Sequence changes in a minibinder against an Acidobacteriota metallopeptidase

The starting design was an 89-residue helical minibinder with no dependable modelled position on its target, a metallopeptidase family protein from Acidobacteriota (possibly one domain of it). Nothing was measured in the lab: all structures were predicted, and each effect was judged from the computed interface.

Target sequence: MTRASRIPPREFESLVEEALAAVPERFRRYLENVVVVVEEEPSDEDFGETDTPDDHELFGIFRGAPYFDRQRFISDLPGQIAVFRGPILRSCETRGEAVREIRDTVVHELGHVLGLDDEEMPY

Starting binder: NSPYSSSEQILILHPLMVERMTEAIDTVLAGSSFEDQLDAYDALKAASIEAIRKRGEEFKVSPLITKQMVEILERDFDKFLKYLEEQNQ

Here is the predicted structure of the unmutated complex.
Amino acid sequence: MTRASRIPPREFESLVEEALAAVPERFRRYLENVVVVVEEEPSDEDFGETDTPDDHELFGIFRGAPYFDRQRFISDLPGQIAVFRGPILRSCETRGEAVREIRDTVVHELGHVLGLDDEEMPY
Amino acid sequence: NSPYSSSEQILILHPLMVERMTEAIDTVLAGSSFEDQLDAYDALKAASIEAIRKRGEEFKVSPLITKQMVEILERDFDKFLKYLEEQNQ
Repeated sequence: MTRASRIPPREFESLVEEALAAVPERFRRYLENVVVVVEEEPSDEDFGETDTPDDHELFGIFRGAPYFDRQRFISDLPGQIAVFRGPILRSCETRGEAVREIRDTVVHELGHVLGLDDEEMPY
Repeated sequence: NSPYSSSEQILILHPLMVERMTEAIDTVLAGSSFEDQLDAYDALKAASIEAIRKRGEEFKVSPLITKQMVEILERDFDKFLKYLEEQNQ
């Protein structure tokens, strides 16, 4: 069993890829113009956006892109879901737990994009 | 590790994706026949994807970001192909 705290950033990106493959089919179309990114820690601004208390961990956040009318076939600048490596690895003991938490974080942030309240979130 | 933030890495790649797709659309639509259009489409799709990957490597964009941006470009090309097929009916 590999301890999550020893997962380097490049390997964490591989866990994100694995987690994205495990996102339920019903949510996959909502990721078509979203890029999932890895950041080490949330910023003060990130905490402000989510109303997360400073003494709590923040695992991820959605950052919307400005809307521009584009040609029929050319995608707009994608929205961004940031996944925070530091907080997630601190909350997990195993690689498998980290993959599950990444997946749950992505789905949770998609719920916010879709207008679901925290109580309505599937995770 | 990239010296750019996640947002900066996306902004390094996205304008090139737009430029490549715009040029591909114009070039393919100028083709004289559907067969010529498809040949141009295949070549420009492959070249555009390679250009994005090469820029990602040049600017040390994370492989995770580059892969997802390439997937977006592939979907843009797929939408364009469906349009070409519809116009040929």

Every change was made in the binder, and each mutant was compared with the parent, the best design up to that point.

Mutant 1. With p.Ile10Val and p.Val61Phe, the modelled interface improved, and this became the parent. The binder now had a defined position, with Val10 in its first helix resting against target Pro78. Its loop residue Phe61 made no consistent contact, but neither change could be credited alone.

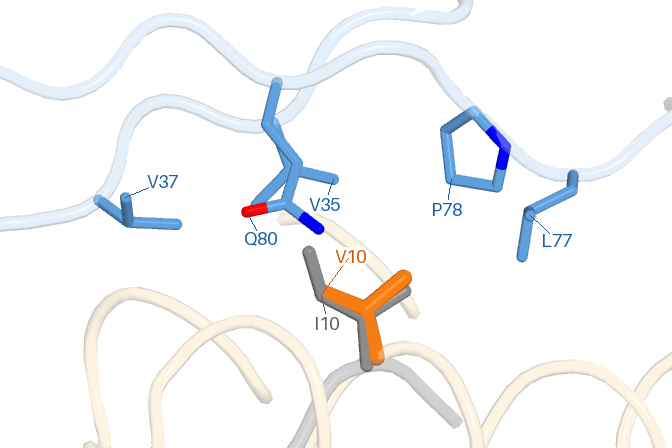
Position of p.Ile10Val near target Val35, Pro78 and Gln80, with the old side chain gray, the new one orange and target residues blue. Only one of the repeated predictions is pictured each time, with dashes for its possible hydrogen bonds; the text counts only contacts that most of the models share.

Mutant 2. The change p.Ser6Pro was predicted to be neutral and was not kept. Serine and proline both lay against target Val37. Proline was probably tolerated because it sat near the start of the helix, where backbone NH groups are least needed.

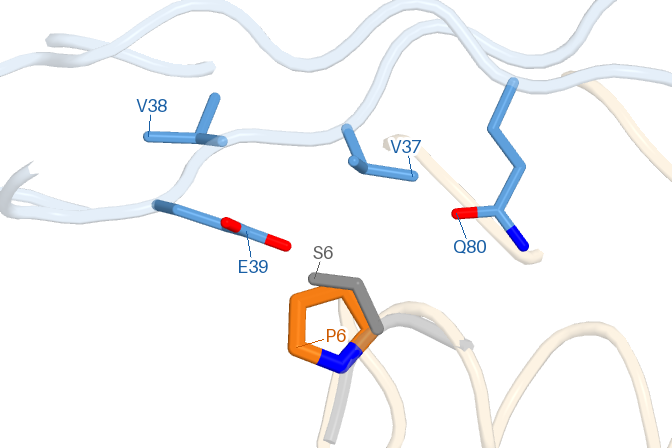
The p.Ser6Pro change beside target Val37, Val38 and Glu39.

Mutant 3. Combining p.Ile25Asp, p.Leu64Val, p.Ile65Arg and p.Tyr83Met gave much worse predicted binding, and no reliable placement. In the parent, Ile25 had met target Phe73 and Ile74. Along the binder's third helix, Leu64 had touched target Glu13 and Val16, Ile65 target Val35 and Val37, and Tyr83 target Phe73. Putting charges against greasy surfaces was a plausible cause.

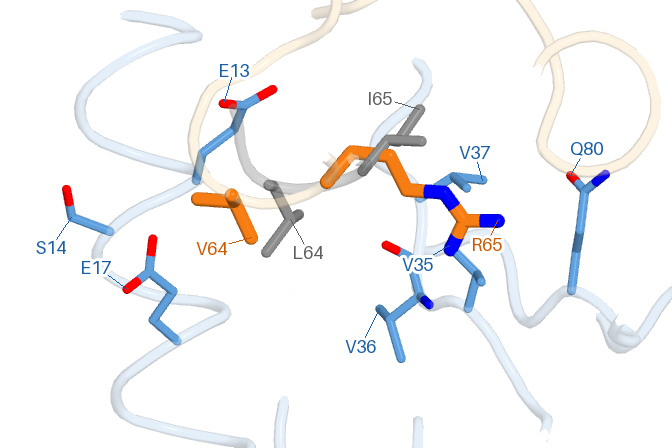
Changes p.Leu64Val and p.Ile65Arg, overlaid on the parent's pose near target Glu13, Val35 and Val37.

Mutant 4. Under p.Arg75Met, p.Lys79Ile, p.Phe80Met and p.Tyr83Arg, the modelled interface deteriorated sharply and the docking became uncertain. Binder Arg75 had hydrogen-bonded to the backbone of target Glu32. Binder Phe80 and Tyr83 had leaned on target Phe73, which Lys79 only grazed. Removing these aromatic rings may have left that phenylalanine poorly covered.

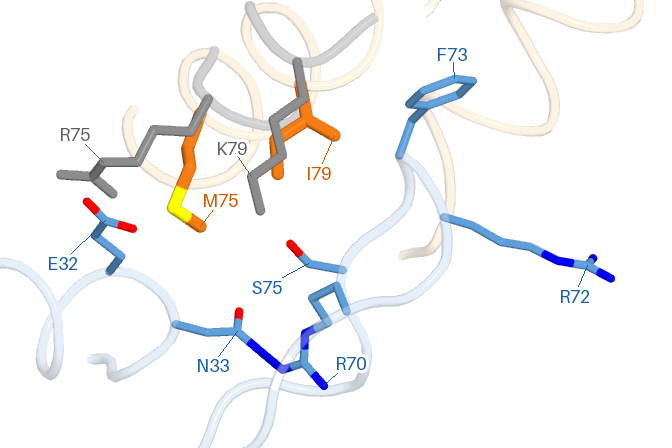
Changes p.Arg75Met and p.Lys79Ile, overlaid on the parent's pose near target Glu32 and Phe73.

Mutant 5. The set p.Leu11His, p.Gln68Asn, p.Ile72Arg and p.Asp76Asn was predicted to be strongly deleterious, leaving no trustworthy arrangement. Binder Leu11 and Ile72 had made nonpolar contacts with target Leu77 and Pro78, respectively. Binder Gln68 had hydrogen-bonded to the backbone of target Val36, and binder Asp76 to target Ser75, including its backbone. Lost packing, lost hydrogen bonds or both could have been responsible.

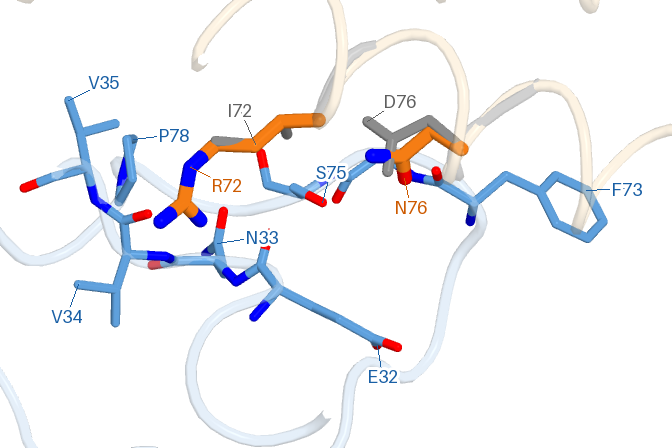
Changes p.Asp76Asn and p.Ile72Arg, overlaid on the parent's pose near target Phe73, Ser75 and Pro78.

Mutant 6. On its own, p.Arg75Leu left predicted binding about the same, so the parent stayed. Leucine still touched target Glu32 but could not supply arginine's hydrogen bond to its backbone. That bond appeared dispensable, pointing toward the other changes in mutant 4.

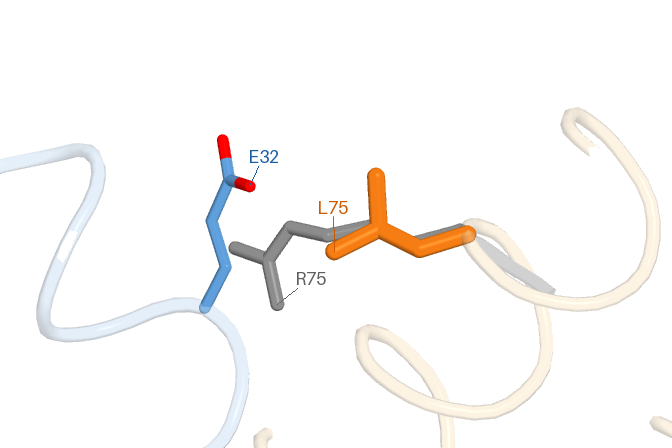
The p.Arg75Leu change next to target Glu32.

Mutant 7. With p.Ala30Gly, p.Phe59Leu, p.Lys60Gly and p.Asp78Glu, the design was predicted to bind better, and all four were carried forward. None of these positions, spread over the three helices and a loop, touched the target consistently before or after. Elsewhere, binder Tyr83 gained contact with target Arg72, while binder Ile65 lost target Val35. The contacts did not clearly explain the gain.

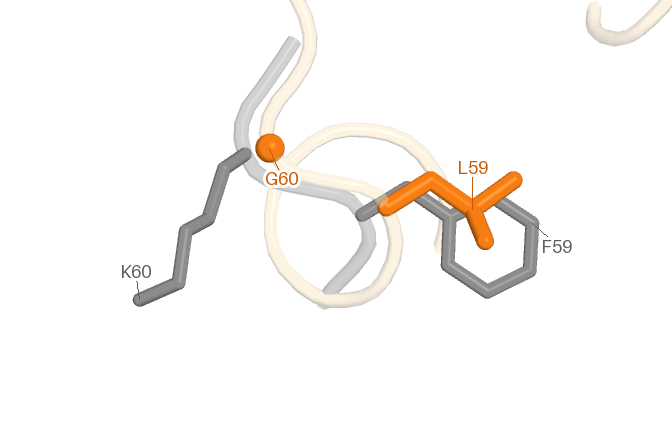
Changes p.Lys60Gly and p.Phe59Leu, with no target residue close enough to draw.

Mutant 8. The change p.Leu29Glu was predicted to be strongly beneficial and gave the new parent. Leucine at this first-helix position had found no regular partner, whereas glutamate formed a salt bridge with target Arg72. The charge pairing probably anchored this edge of the interface, outweighing binder Tyr83's lost contact with the same arginine.

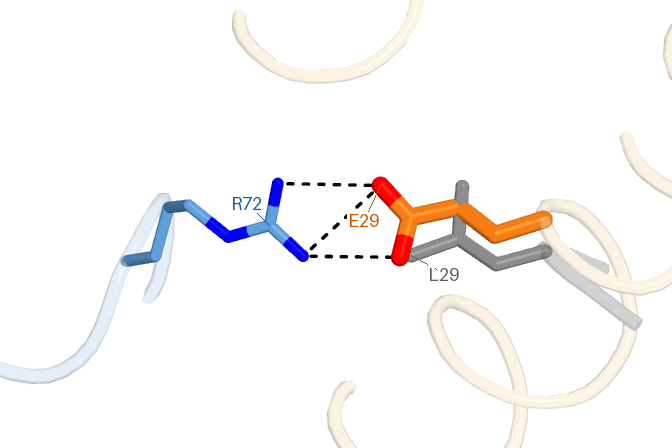
The p.Leu29Glu change with target Arg72.

Mutant 9. Together, p.Leu11Gln and p.Leu64Gln made the design far less likely to bind, by the model. Binder Gln11 still reached target Leu77, while Gln64 kept target Glu13 but lost Val16. Binder His14 gained hydrogen bonds to the backbone of target Ser75 and Asp76, yet these apparently could not offset placing polar amides where leucines had met hydrophobic partners.

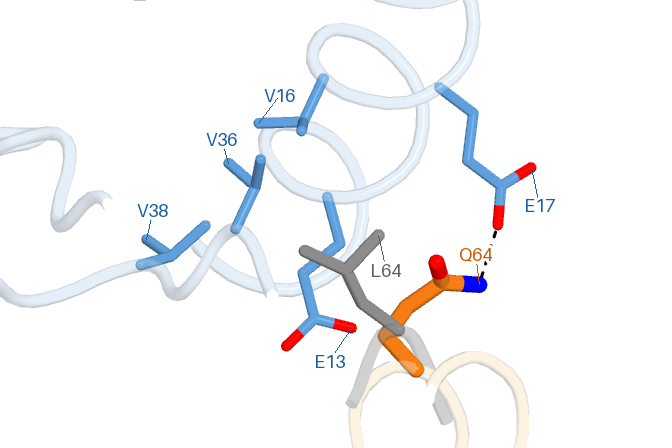
The p.Leu64Gln change near target Glu13, Val16 and Glu17.

Mutant 10. Predicted binding was much worse with p.Ser6Pro, p.Val10Ile, p.Leu11Glu and p.Met69Ile. Binder Pro6 kept target Val37, and Ile10 added target Val35. However, Glu11 only brushed target Leu77, and Ile69 only skimmed target Val35 and Pro78, where methionine had sat against the proline. The weakened packing at binder positions 11 and 69 was the likelier cause.

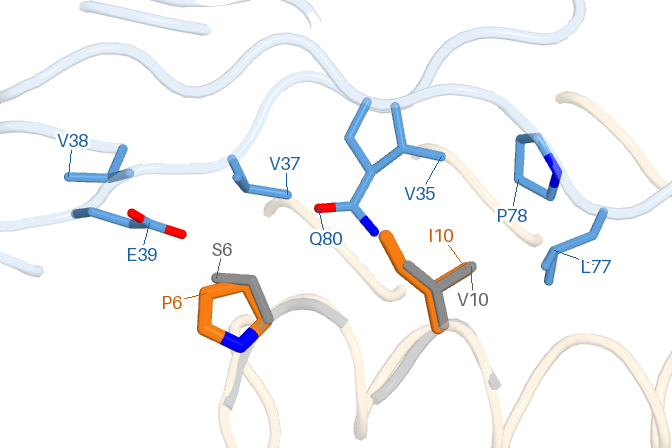
Changes p.Val10Ile and p.Ser6Pro near target Val35, Val37 and Pro78.

Mutant 11. Taken alone, p.Val10Ile was predicted to be neutral, and valine was retained. Isoleucine preserved the contacts with target Pro78 and Gln80 and also reached Val35. Either branched side chain suited this parent, so the change was unlikely to explain mutant 10, and valine's part in mutant 1 remained uncertain.

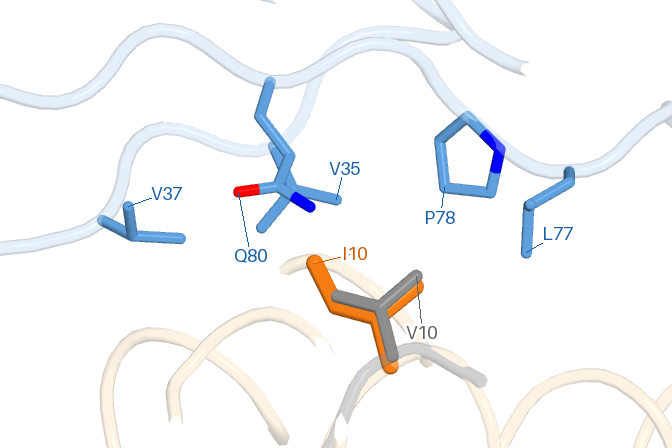
The p.Val10Ile change among target Val35, Pro78 and Gln80.

Mutant 12. The modelled interface deteriorated greatly with p.Ile72Ser, and the binder no longer had a well-defined position. Isoleucine in the third helix had lain against target Pro78. Small, polar serine presumably could not cover that ring. A need for nonpolar bulk would also fit the arginine in mutant 5.

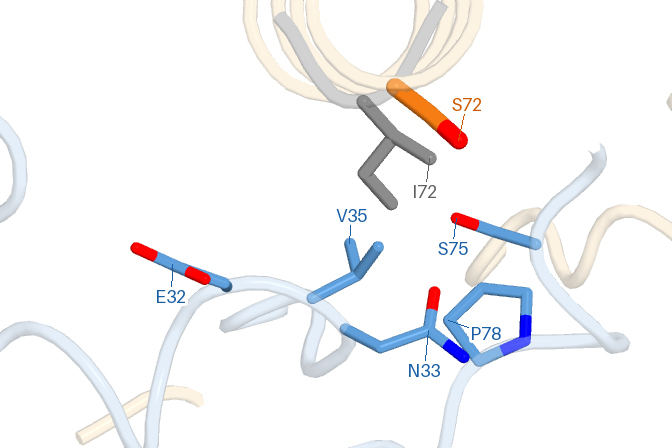
The p.Ile72Ser change, overlaid on the parent's pose near target Val35 and Pro78.

Mutant 13. The pair p.Met17Leu and p.Glu19Arg made little predicted difference and was set aside. Neither first-helix position engaged the target before or after, which probably explained why even a charge reversal was tolerated. Binder His14 gained a hydrogen bond to the backbone of target Asp76, and binder Met69 lost target Pro78.

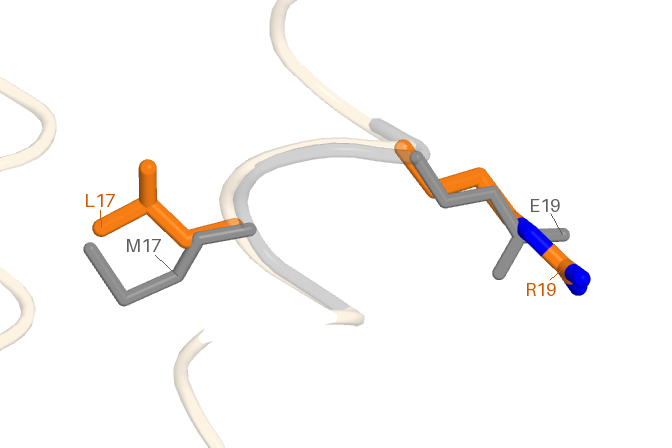
Changes p.Met17Leu and p.Glu19Arg, with no target residue near enough to show.

Mutant 14. Introducing p.Ile25Val and p.Gln68Ile was predicted to be highly deleterious, and the model could not place the binder reliably. Valine offered less bulk where Ile25 had met target Phe73 and Ile74. Isoleucine lacked the amide with which Gln68, lying against target Val35, had probably bonded to the backbone of target Val36. Either loss could have mattered.

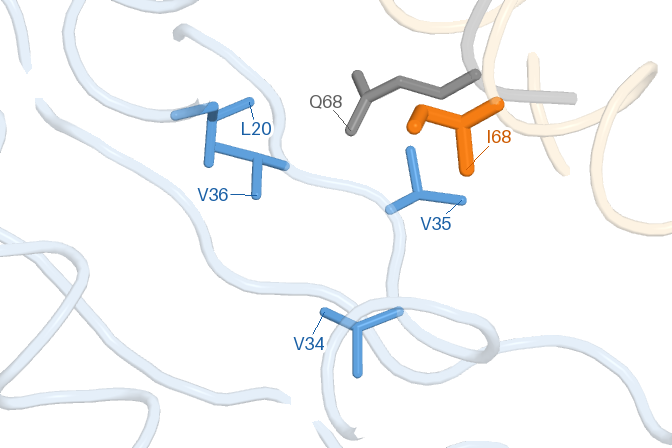
The p.Gln68Ile change near target Val34, Val35 and Val36.

Mutant 15. With p.His14Lys, p.Glu29Asp, p.Ser62Asn and p.Ile65Lys, binding became much less likely by the model, and the docking was unresolved. Binder His14 had nestled against target Asp76 and Leu77, hydrogen-bonding to the latter's backbone. Binder Ser62, in a loop, had hydrogen-bonded to target Glu13. Shorter Asp29 may have fallen short of target Arg72, and Lys65 put a charge where isoleucine had met target Val37, but no single cause was isolated.

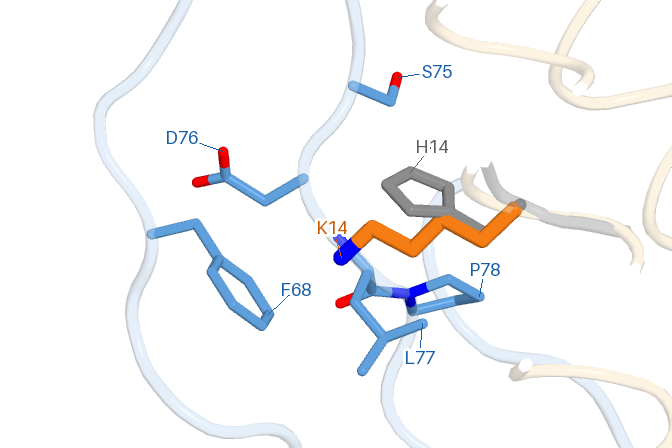
The p.His14Lys change, overlaid on the parent's pose near target Asp76 and Leu77.

Mutant 16. The combination p.Met21Glu and p.Gln68His was predicted to bind far worse. Binder Glu21 kept methionine's contact with target Ile74 and added hydrogen bonds to target Ser75, while binder Asp76 lost its packing against both. Binder His68 still touched target Val35 but lost the bond to target Val36. That loss, or crowding two acids near the same loop, may have outweighed the new hydrogen bonds.

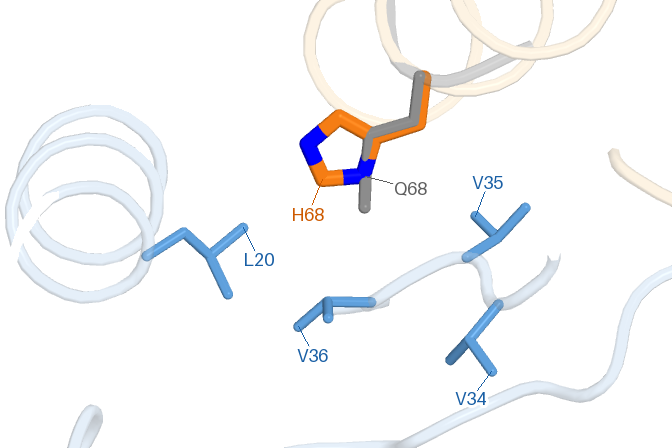
The p.Gln68His change beside target Val35 and Val36.

The best design overall was mutant 8, which also carried the changes from mutants 1 and 7. Its interface was modelled with confidence, and it was predicted to bind far better than the start.

Final binder: NSPYSSSEQVLILHPLMVERMTEAIDTVEGGSSFEDQLDAYDALKAASIEAIRKRGEELGFSPLITKQMVEILERDFEKFLKYLEEQNQ

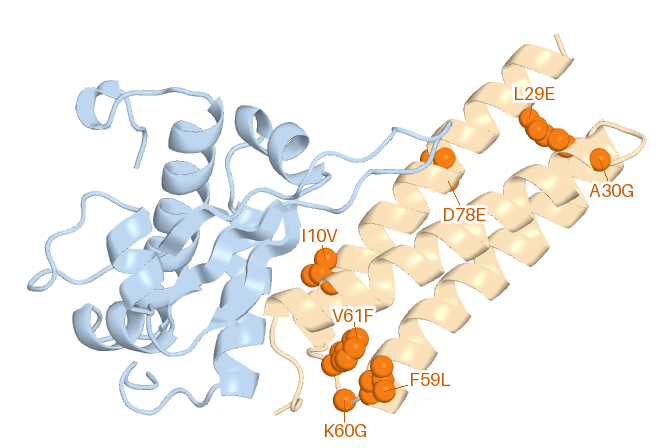
The final complex, with the target pale blue, the binder pale orange and side chains differing from the start as orange spheres.

The predictions favored a binder whose first and third helices covered the target's Val35–Val37 strand and Arg72–Pro78 loop. The clearest evidence, from single changes, supported glutamate at binder position 29 to pair with target Arg72, and a bulky hydrophobe such as isoleucine at binder position 72 against target Pro78.

Evidence from combined changes favored keeping nonpolar contacts: binder Leu11 with target Leu77, Met21 and Ile25 with target Ile74, Leu64 with target Val16, Ile65 with target Val37, and Phe80 and Tyr83 with target Phe73. It also supported binder Gln68, His14 and Asp76 as hydrogen-bond partners for the target backbone at Val36, Leu77 and Ser75, respectively. Every mutant replacing binder Leu11 or Gln68 fared far worse, although neither was changed alone.

Binder positions 6, 10, 17, 19 and 75 tolerated the substitutions tried in the neutral mutants. The predictions argued against putting polar or charged side chains on the hydrophobic contacts, even when new hydrogen bonds came with them.